# Reading an antibody interface on a CdiI immunity domain

The target is a CdiI immunity protein domain-containing protein from Mycobacteriaceae, and the sequence used here may cover just one domain of it.

Target sequence: MTLGDDFSLSDAIALYLKRYPGKNDEEFNAQYGSASDSALAGVKSILREAMQIEPDWDRLSLNEAGDYVESVIHDRYPDLNAKALEAIGNYYTFLMR

The binder is an antibody Fv, with a heavy variable domain (VH) and a light one (VL).

Starting design: VH: QVQLVQSGAEVKKPGSSVKVSCKASGYTFSKSIYSWVRQAPGQGLEWMGRIAGYDGTTNYAQKFQGRVTITADKSTSTAYMELSSLRSEDTAVYYCARIDLNGLDGSVLDYWGQGTTVTVSS VL: QSVLTQPPSASGTPGQRVTISCSGSSSNIGDYDVNWYQQLPGTAPKLLIYDALLDPRGVPDRFSGSKSGTSASLAISGLQSEDEADYYCAAFDGSSLTIVFGGGIKLTVL

The two are predicted to dock like this:
Amino acid sequence: MTLGDDFSLSDAIALYLKRYPGKNDEEFNAQYGSASDSALAGVKSILREAMQIEPDWDRLSLNEAGDYVESVIHDRYPDLNAKALEAIGNYYTFLMR
Amino acid sequence: QVQLVQSGAEVKKPGSSVKVSCKASGYTFSKSIYSWVRQAPGQGLEWMGRIAGYDGTTNYAQKFQGRVTITADKSTSTAYMELSSLRSEDTAVYYCARIDLNGLDGSVLDYWGQGTTVTVSS
Amino acid sequence: QSVLTQPPSASGTPGQRVTISCSGSSSNIGDYDVNWYQQLPGTAPKLLIYDALLDPRGVPDRFSGSKSGTSASLAISGLQSEDEADYYCAAFDGSSLTIVFGGGIKLTVL
């Protein structure tokens, strides 16, 4: 559950993954300061969850599997915006390449 | 639980090929990526390439491009590595290892096979 | 030639703390997490440490990893004779899209 105006989970995801597969730790830590550990834990939790999703590989290509993962994550986290979901899908497809 | 079991030791002549198998158990084969890593006697670890269990997509290290072929058989949960045009410097222990997808950059090899010794000599 | 650089050997005495180093570049250690593997004689490598910010795998608390800039360290406190092994650092390399290893460091427990 994303709560409050302290940080947007969508913004945290998009910022963390801005240079993926490169990390964006410096910019992320500058943005979140003392909240960096909490924000990063939220991002990593969702990314870990995405990698547990099991696409139907008998029917889906890699890119279609990424789209499927985005849809499952969106169903679970309806407040995530399109930019964050696309970043999650790209994260998934890069790791599974 | 999670286990990678490799085929047995091989002695090969220069110019021939070797194919090493790596059978996965304790998890769904298609959910992971498998790397091959070799180690020459007294030397360090050298990454050779990887294969996606779900569709057989491969990536090879430049040094082995053209000589290595990595394949997978989902029905038997087995990955294979074939190295052709063998030379004496290919004498090594060959390992398969699973990429842990909870590592954010795909670099974590969390389970390793026992290794397959390949000796190339005349 | 390994992509990551480690000294060829290190030593320590039982009960002491030893630190094992690993040096890389901006395309690997500078941007990515460092993983550590232990290899006992005659056996396959075993994962010790990956991303200290994620869940550590069933490895004793006396093993810890850190990095700064393009360098990384594995610290082993309370050194024991069974820690005598080869230790490899590894990281993703973003320029080659491969996994790169250090040359390995032989730790001797005296």

The site spans helices and loops. The target's helices supply hydrophobic Leu47, Met51, Phe94 and Met96, along with basic Arg19, Lys44 and Arg48. Its loops add Tyr20 through Lys23, the stretch around Glu54 and Trp57, and Arg97 at the end of the chain.

Nothing here is measured in a lab: the structures are predictions, and each outcome is a computed judgement of the interface.

Each trial is compared with the incumbent, the best design so far. Binder residues carry a VH or VL label, and unlabelled residues belong to the target. Numbering runs sequentially along each chain and follows no antibody scheme.

## The heavy and light loops across the site

Problem: What does VH Leu104→Pro + VL Asp33→Ile do to the starting design?

Solution: Predicted affinity falls. In the incumbent, VH Leu104 in CDR-H3 nestles among Tyr16, Lys44, Leu47 and Tyr91 and hydrogen-bonds through its backbone to Tyr20, while VL Asp33 in CDR-L1 forms a salt bridge with Lys23. Proline restricts the backbone and isoleucine has no charge, so either could be costly, but the variant has no reliable pose to inspect.

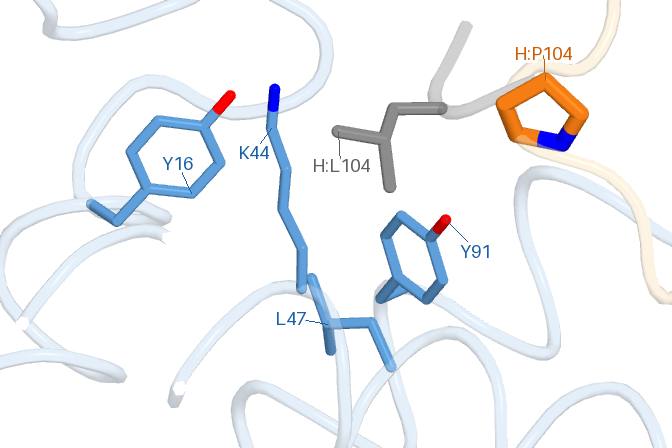
VH Leu104→Pro laid onto the earlier pose, with the old side chain gray, the new one orange, and target Tyr16, Lys44, Leu47 and Tyr91 blue. The close-ups each come from a single predicted structure, whose polar contacts are dashed; only those that persist from model to model count as bonds in the text.

Problem: How does VH Tyr54→Glu + VL Phe92→Glu fare?

Solution: It is predicted to bind far worse. VH Tyr54 in CDR-H2 lies against Trp57 and Met96 and hydrogen-bonds to the Met96 backbone, and VL Phe92 in CDR-L3 rests on Phe94. The variant's placement is uncertain, but charged groups are probably poor partners for these greasy surfaces.

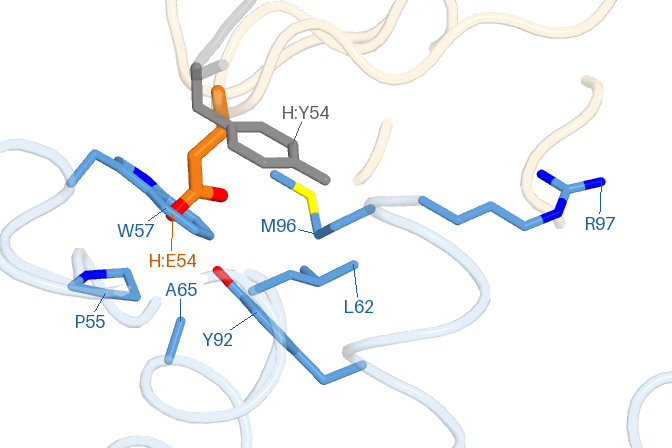
VH Tyr54→Glu laid onto the earlier pose, near target Trp57, Leu62, Met96 and Arg97.

Problem: What follows from VH Arg50→Phe + VL Asp33→Asn?

Solution: The modelled interface deteriorates sharply. Despite sitting near the like charge of Arg97, VH Arg50 in CDR-H2 hydrogen-bonds to the backbone of Leu95 and Arg97. A phenylalanine side chain cannot do that, and asparagine cannot form a salt bridge with Lys23. Both losses are plausible causes, though no dependable pose confirms them.

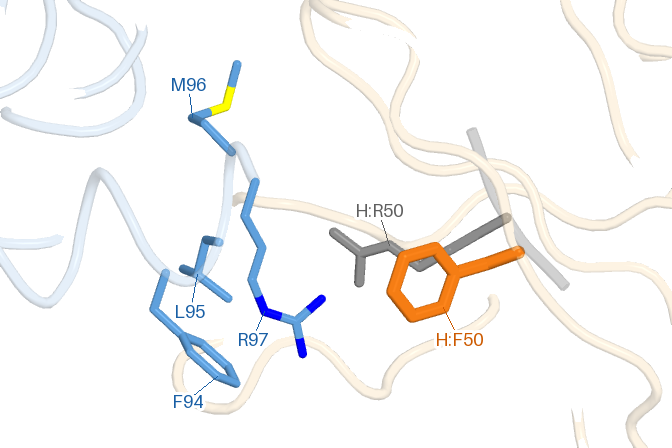
VH Arg50→Phe beside target Phe94, Leu95, Met96 and Arg97.

Problem: What is the effect of VH Leu101→Glu + VL Leu53→Glu?

Solution: The pair is expected to reduce affinity. VH Leu101 in CDR-H3 presses against Met51 and Met96, whereas VL Leu53 in CDR-L2 only grazes Leu40 and Lys44. The new contacts are unresolved, but burying a charge between methionines is a likely penalty.

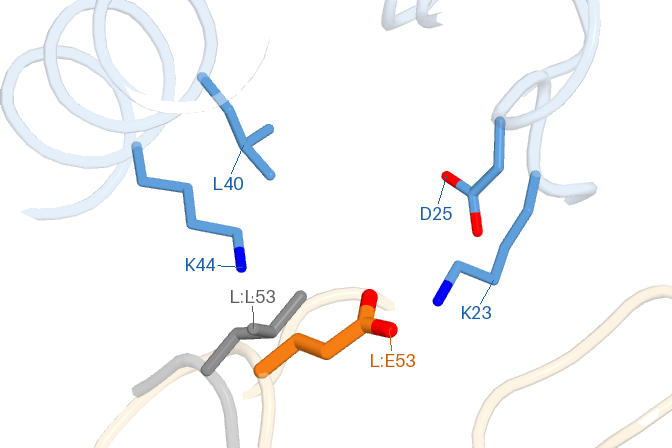
VL Leu53→Glu with target Lys23, Asp25, Leu40 and Lys44.

Problem: And VH Leu101→Ile + VL Asp31→Tyr?

Solution: This variant is predicted to bind more weakly. VH Ile101, which branches closer to the backbone than leucine, merely brushes Met51, Leu95 and Met96. In CDR-L1, VL Tyr31 gives up a salt bridge to Arg19 for contact with Gly22 and a backbone-to-backbone hydrogen bond with Lys23. Looser packing, the missing charge or both may be responsible.

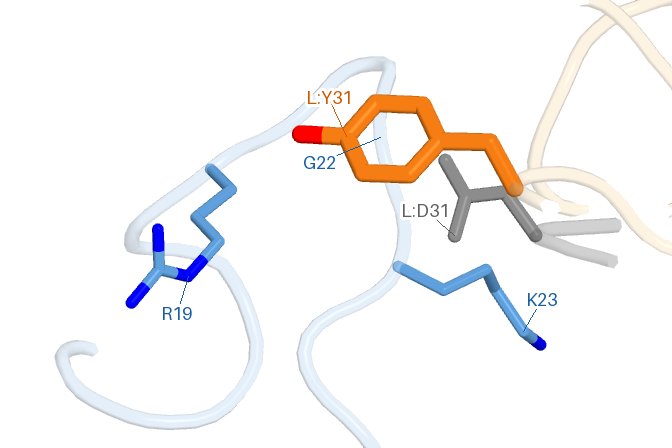
VL Asp31→Tyr near target Arg19, Gly22 and Lys23.

## CDR-H2 and the end of the target chain

Problem: What does VH Tyr54→Leu do on its own?

Solution: Predicted affinity falls, and the complex cannot be placed with confidence. Leucine is hydrophobic but lacks the ring and hydroxyl that tyrosine presents to Trp57 and Met96. Greasiness alone apparently does not reproduce tyrosine's fit.

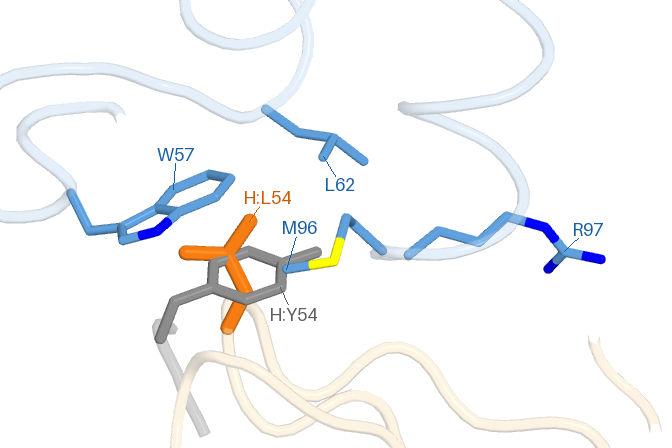
VH Tyr54→Leu with target Trp57, Leu62, Met96 and Arg97.

Problem: How does the design respond to VH Ala52→Trp + VH Leu104→Met?

Solution: It is predicted to bind much more weakly. VH Ala52 sits just within reach of Met96 and Arg97, where tryptophan may not fit. Methionine could also sit differently from leucine among Tyr16, Leu47 and Tyr91. Without a trustworthy pose, both ideas remain inferences.

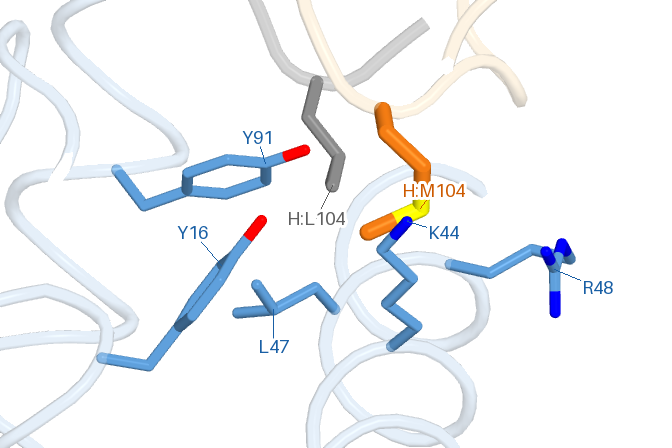
VH Leu104→Met among target Tyr16, Lys44, Leu47, Arg48 and Tyr91.

Problem: What about VH Ala52→Phe alone?

Solution: The modelled interface deteriorates severely, so a large ring here is enough to do the damage. No clear pose emerges, but alanine's light contact with Met96 and Arg97 probably reflects a tight space with little room to fill.

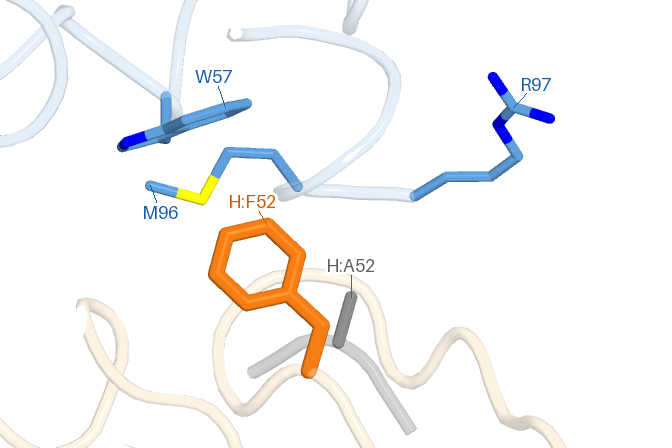
VH Ala52→Phe beside target Trp57, Met96 and Arg97.

## Around CDR-H3 and CDR-H1

Problem: What happens with VH Asn102→Gln?

Solution: Predicted affinity is essentially unchanged, and the incumbent stays. The longer amide in CDR-H3 leans on Arg48 just as the shorter one does. Nearby, VH Leu104 loses its packing against Tyr16 at no evident net cost.

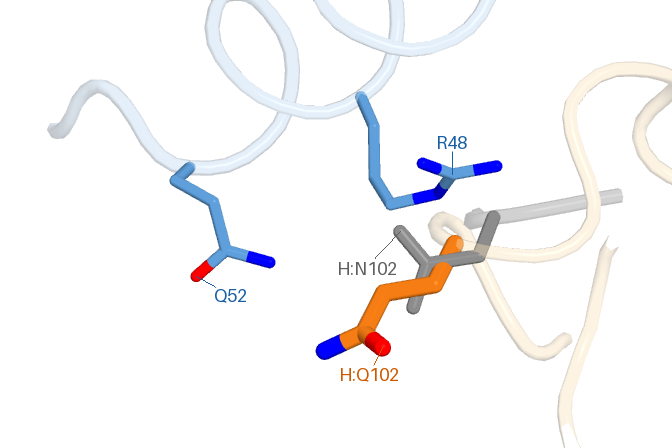
VH Asn102→Gln with target Arg48 and Gln52.

Problem: Where does VH Leu104→Pro + VL Tyr32→Leu lead?

Solution: The variant is predicted to bind worse, with no settled pose. In the incumbent, VL Tyr32 covers Pro21 and Gly22, a surface that may suit a flat ring better than a branched chain. Proline again replaces the well-packed VH Leu104, which makes it a suspect, although neither trial isolates it.

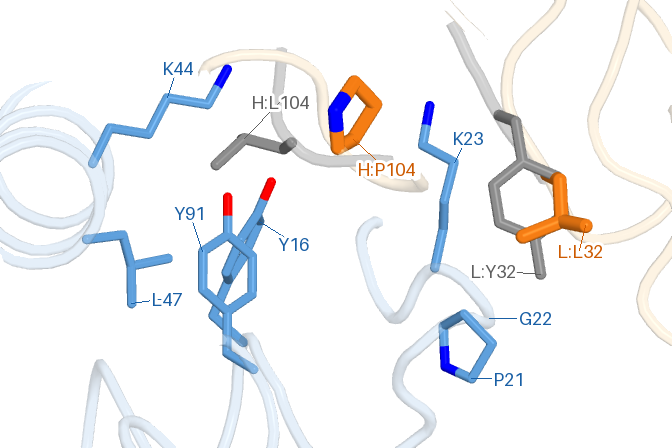
VH Leu104→Pro + VL Tyr32→Leu with target Tyr16, Pro21, Gly22, Leu47 and Tyr91.

Problem: What does VH Lys31→Asn change?

Solution: Predicted affinity rises, and this variant becomes the incumbent. VH Lys31 in CDR-H1 forms a salt bridge with Glu54. Asparagine gives that up but stays against Glu54 and adds a hydrogen bond to Trp57, while VH Thr28 gains one to Glu54. Elsewhere, VH Arg50 loses its bond to the Leu95 backbone and VH Leu104 its packing on Tyr16. A short, neutral amide seems to suit this target loop better than a long, flexible cation.

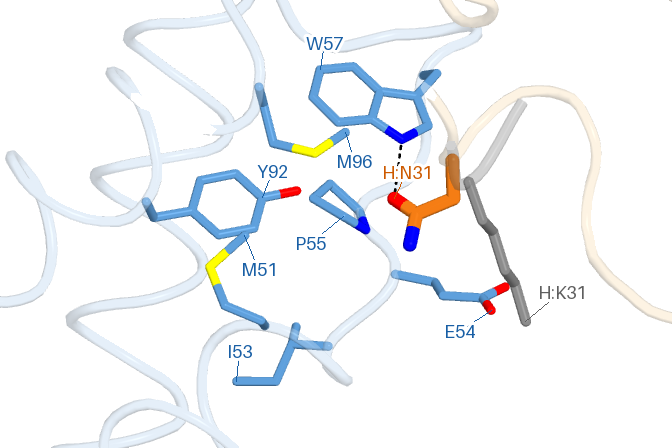
VH Lys31→Asn near target Met51, Glu54, Pro55 and Trp57.

## VH position 54 and its neighbours

Problem: How does VH Tyr54→Gly + VH Asn102→Glu compare?

Solution: The modelled interface improves, and both edits are carried forward. Glycine only skims Trp57, giving up tyrosine's packing on Trp57, Leu62 and Met96 and its hydrogen bond. However, VH Asp55 now meets Trp57, the VH Ser30 backbone hydrogen-bonds to it, and VH Arg50 regains the Leu95 backbone. VH Glu102 settles against Arg48, which the incumbent's asparagine scarcely reaches. Charge attraction and a rearranged CDR-H2 may both help, but their shares cannot be separated.

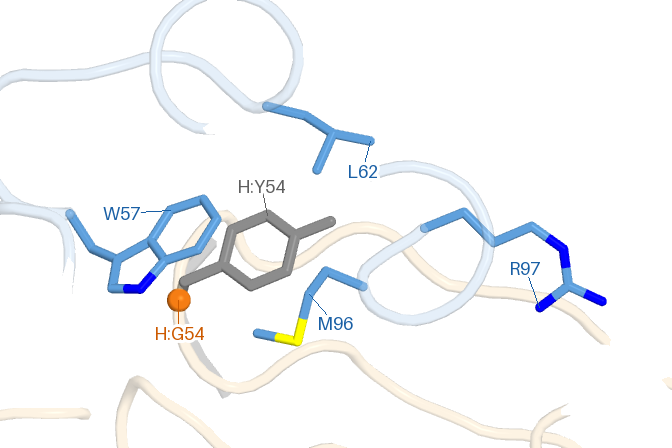
VH Tyr54→Gly with target Trp57, Leu62, Met96 and Arg97.

Problem: What comes of VH Gly54→Phe + VL Leu53→Gln?

Solution: Predicted affinity falls steeply. Neither new residue holds a steady contact, whereas the incumbent's VL Leu53 rests on Lys44. VH Ser30 leaves Trp57, and framework residue VH Lys74 loses its salt bridge with Asp58. VH Asn59 gains a hydrogen bond to the Arg97 backbone, but the spread of losses suggests a binder that sits less snugly.

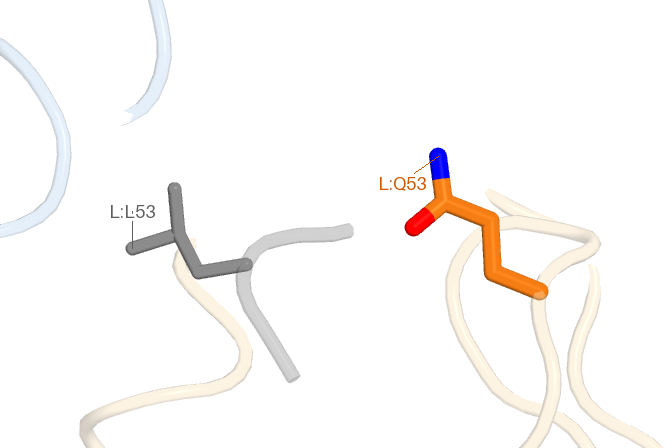
VL Leu53→Gln, with the old binder laid onto the new pose and no target residue near enough to draw.

Problem: What about VH Gly54→Tyr + VH Asp55→Ile?

Solution: These edits are expected to reduce affinity. VH Ile55 keeps contact with Trp57, but VH Tyr54 finds no stable partner. VH Asn31 and VH Thr57 gain hydrogen bonds to the backbone of Met51 and Met96 respectively, and VH Ala52 closes in on Met96. Meanwhile VH Ser30 loses Trp57 and VH Leu101 loses Met96, which may outweigh those gains.

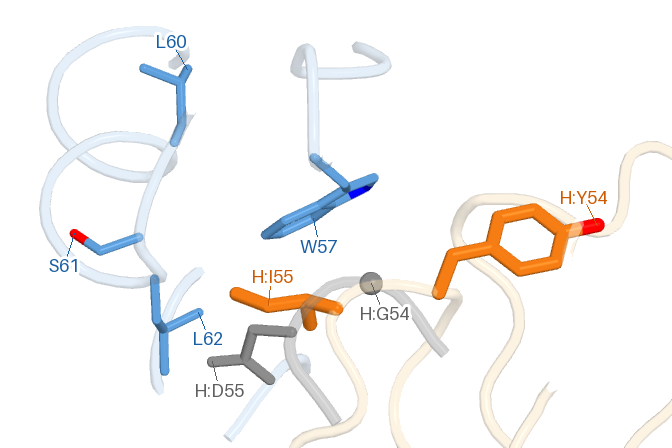
VH Gly54→Tyr + VH Asp55→Ile near target Trp57, Leu60, Ser61 and Leu62.

Problem: What about VH Ala52→Pro + VH Gly54→Tyr?

Solution: The variant is predicted to bind more tightly and takes over as incumbent. VH Tyr54 again lies against Trp57 and Met96 and hydrogen-bonds to the Met96 backbone. Trp57 loses its packing with VH Asp55 and its bond to the VH Ser30 backbone, and VH Thr57 comes off Arg97. VH Pro52 touches Met96 and Arg97 as lightly as alanine does, so any contribution probably comes through loop shape. Together with the preceding trial, this suggests that the tyrosine's value depends on its neighbours.

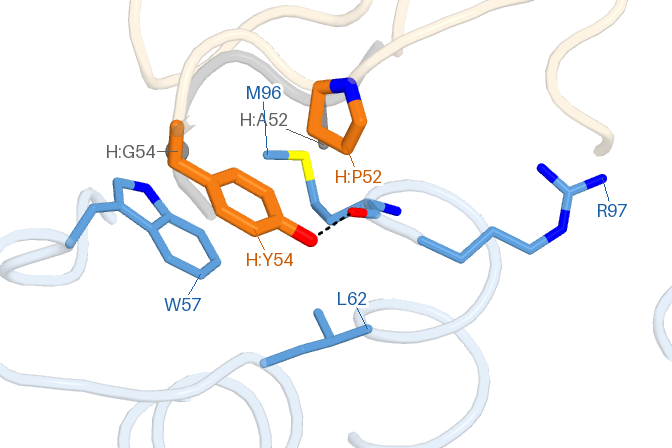
VH Ala52→Pro + VH Gly54→Tyr with target Trp57, Leu62, Met96 and Arg97.

## CDR-L1, CDR-L3 and CDR-H1

Problem: How does VL Asp33→Gly + VL Phe92→Trp fare?

Solution: The modelled interface deteriorates. Tryptophan keeps Phe94 and also reaches Arg97, and the VH Gly103 backbone gains a hydrogen bond to Tyr91. Glycine, however, forfeits the salt bridge with Lys23. Also gone are the VH Asn31 hydrogen bond to Glu54 and the packing of VH Arg50 on Arg97 and VL Leu53 on Lys44. The lost charge is a plausible cause, though the larger ring may share the blame.

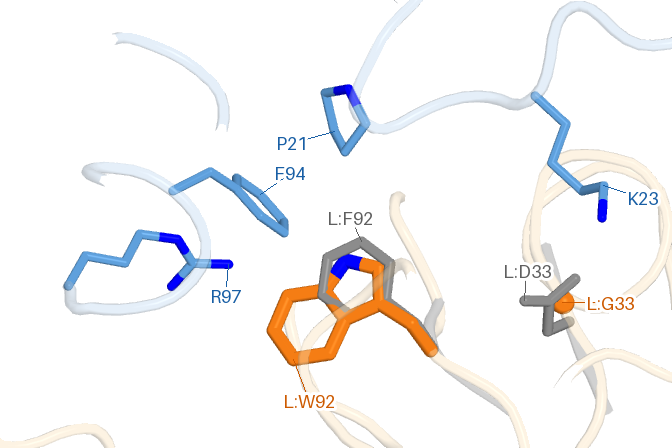
VL Asp33→Gly + VL Phe92→Trp with target Pro21, Lys23, Phe94 and Arg97.

Problem: What is the effect of VH Ser30→Ile + VL Asp31→Tyr?

Solution: The design is predicted to bind far worse. VH Ile30 touches Trp57 as serine does. VL Tyr31 keeps the backbone bond with Lys23 but replaces the Arg19 salt bridge with simple packing. That loss may matter, yet the contacts do not fully explain so large a drop.

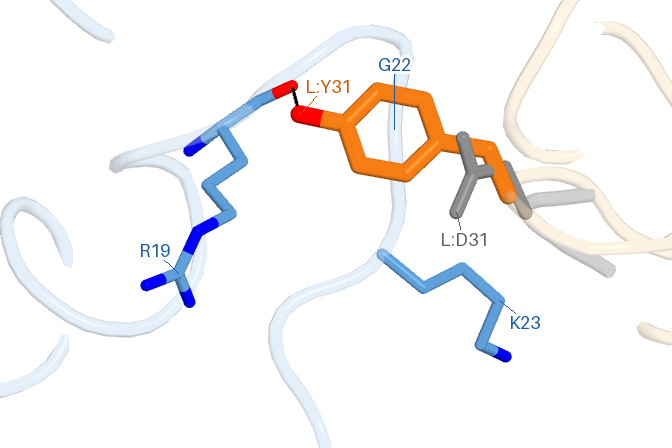
VL Asp31→Tyr beside target Arg19, Gly22 and Lys23.

Problem: What happens with VH Asn31→Lys + VL Gly94→Leu?

Solution: Predicted affinity falls a long way, and the incumbent stands. Lysine still touches Glu54, but hydrogen-bonds to Gln52 in place of Glu54 and Trp57. In CDR-L3, VL Leu94 just grazes Pro21, where glycine has no lasting contact. The direction agrees with the earlier preference for VH Asn31, although the leucine may add to the cost.

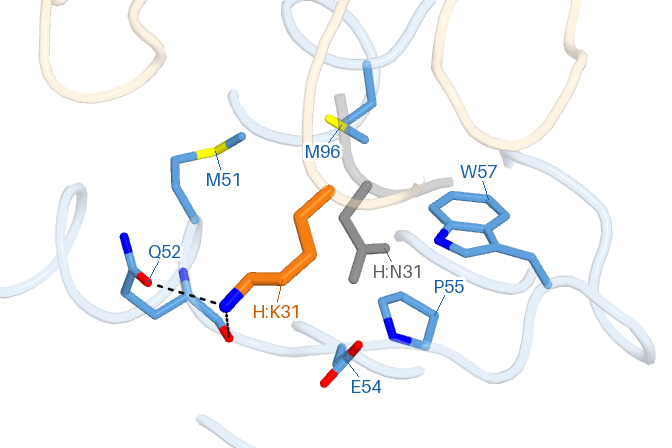
VH Asn31→Lys near target Met51, Gln52, Glu54 and Trp57.

## The whole interface

The best design in the series differs from the start by VH Lys31→Asn + VH Ala52→Pro + VH Asn102→Glu, with VH Tyr54 back in place. It is predicted to bind far better than the starting design, and its interface is modelled with confidence.

Final design: VH: QVQLVQSGAEVKKPGSSVKVSCKASGYTFSNSIYSWVRQAPGQGLEWMGRIPGYDGTTNYAQKFQGRVTITADKSTSTAYMELSSLRSEDTAVYYCARIDLEGLDGSVLDYWGQGTTVTVSS VL: QSVLTQPPSASGTPGQRVTISCSGSSSNIGDYDVNWYQQLPGTAPKLLIYDALLDPRGVPDRFSGSKSGTSASLAISGLQSEDEADYYCAAFDGSSLTIVFGGGIKLTVL

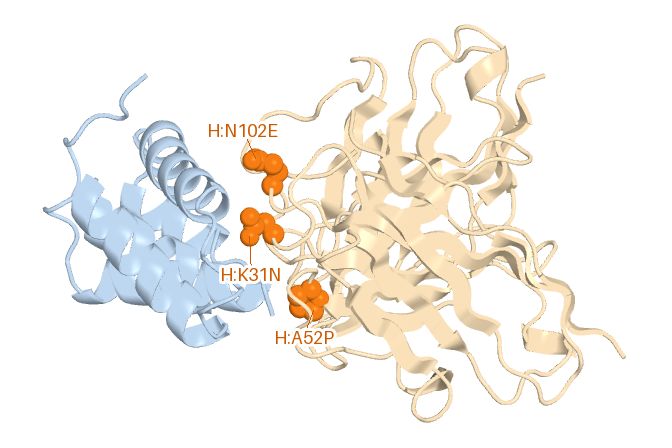
The whole final complex, with the target pale blue, the binder pale orange and the side chains that differ from the start shown as orange spheres.

## What this target wants from a binder

The predictions favor hydrophobic packing supported by well-placed polar groups. VH Ile33 and VH Leu101 cover Met96, with the leucine also on Met51. VH Leu104 meets Tyr16 and Tyr91, and the rings of VL Tyr32 and VL Phe92 lie on Pro21 and Phe94 respectively.

Acidic side chains are favored opposite the target's basic ones: VL Asp31 at Arg19, VL Asp33 at Lys23, VL Asp51 at Lys23 and Lys44, and VH Glu102 at Arg48. Support for these positions, as for the hydrophobic ones, comes from modelled contacts and paired edits. Charge pairing has its limits, since beside Glu54 and Trp57 a single edit favors neutral VH Asn31 over lysine.

In CDR-H2, the predictions favor VH Arg50 for bonding to the target backbone, a compact alanine or proline at VH position 52, and VH Tyr54 where it can reach Trp57 and Met96. Glycine is also workable at VH position 54, at least alongside VH Glu102.

The clearest things to avoid are a large ring at VH position 52 and leucine at VH position 54. More tentatively, the predictions disfavor glutamate on the hydrophobic patches, proline at VH position 104 and removal of the CDR-L1 aspartates.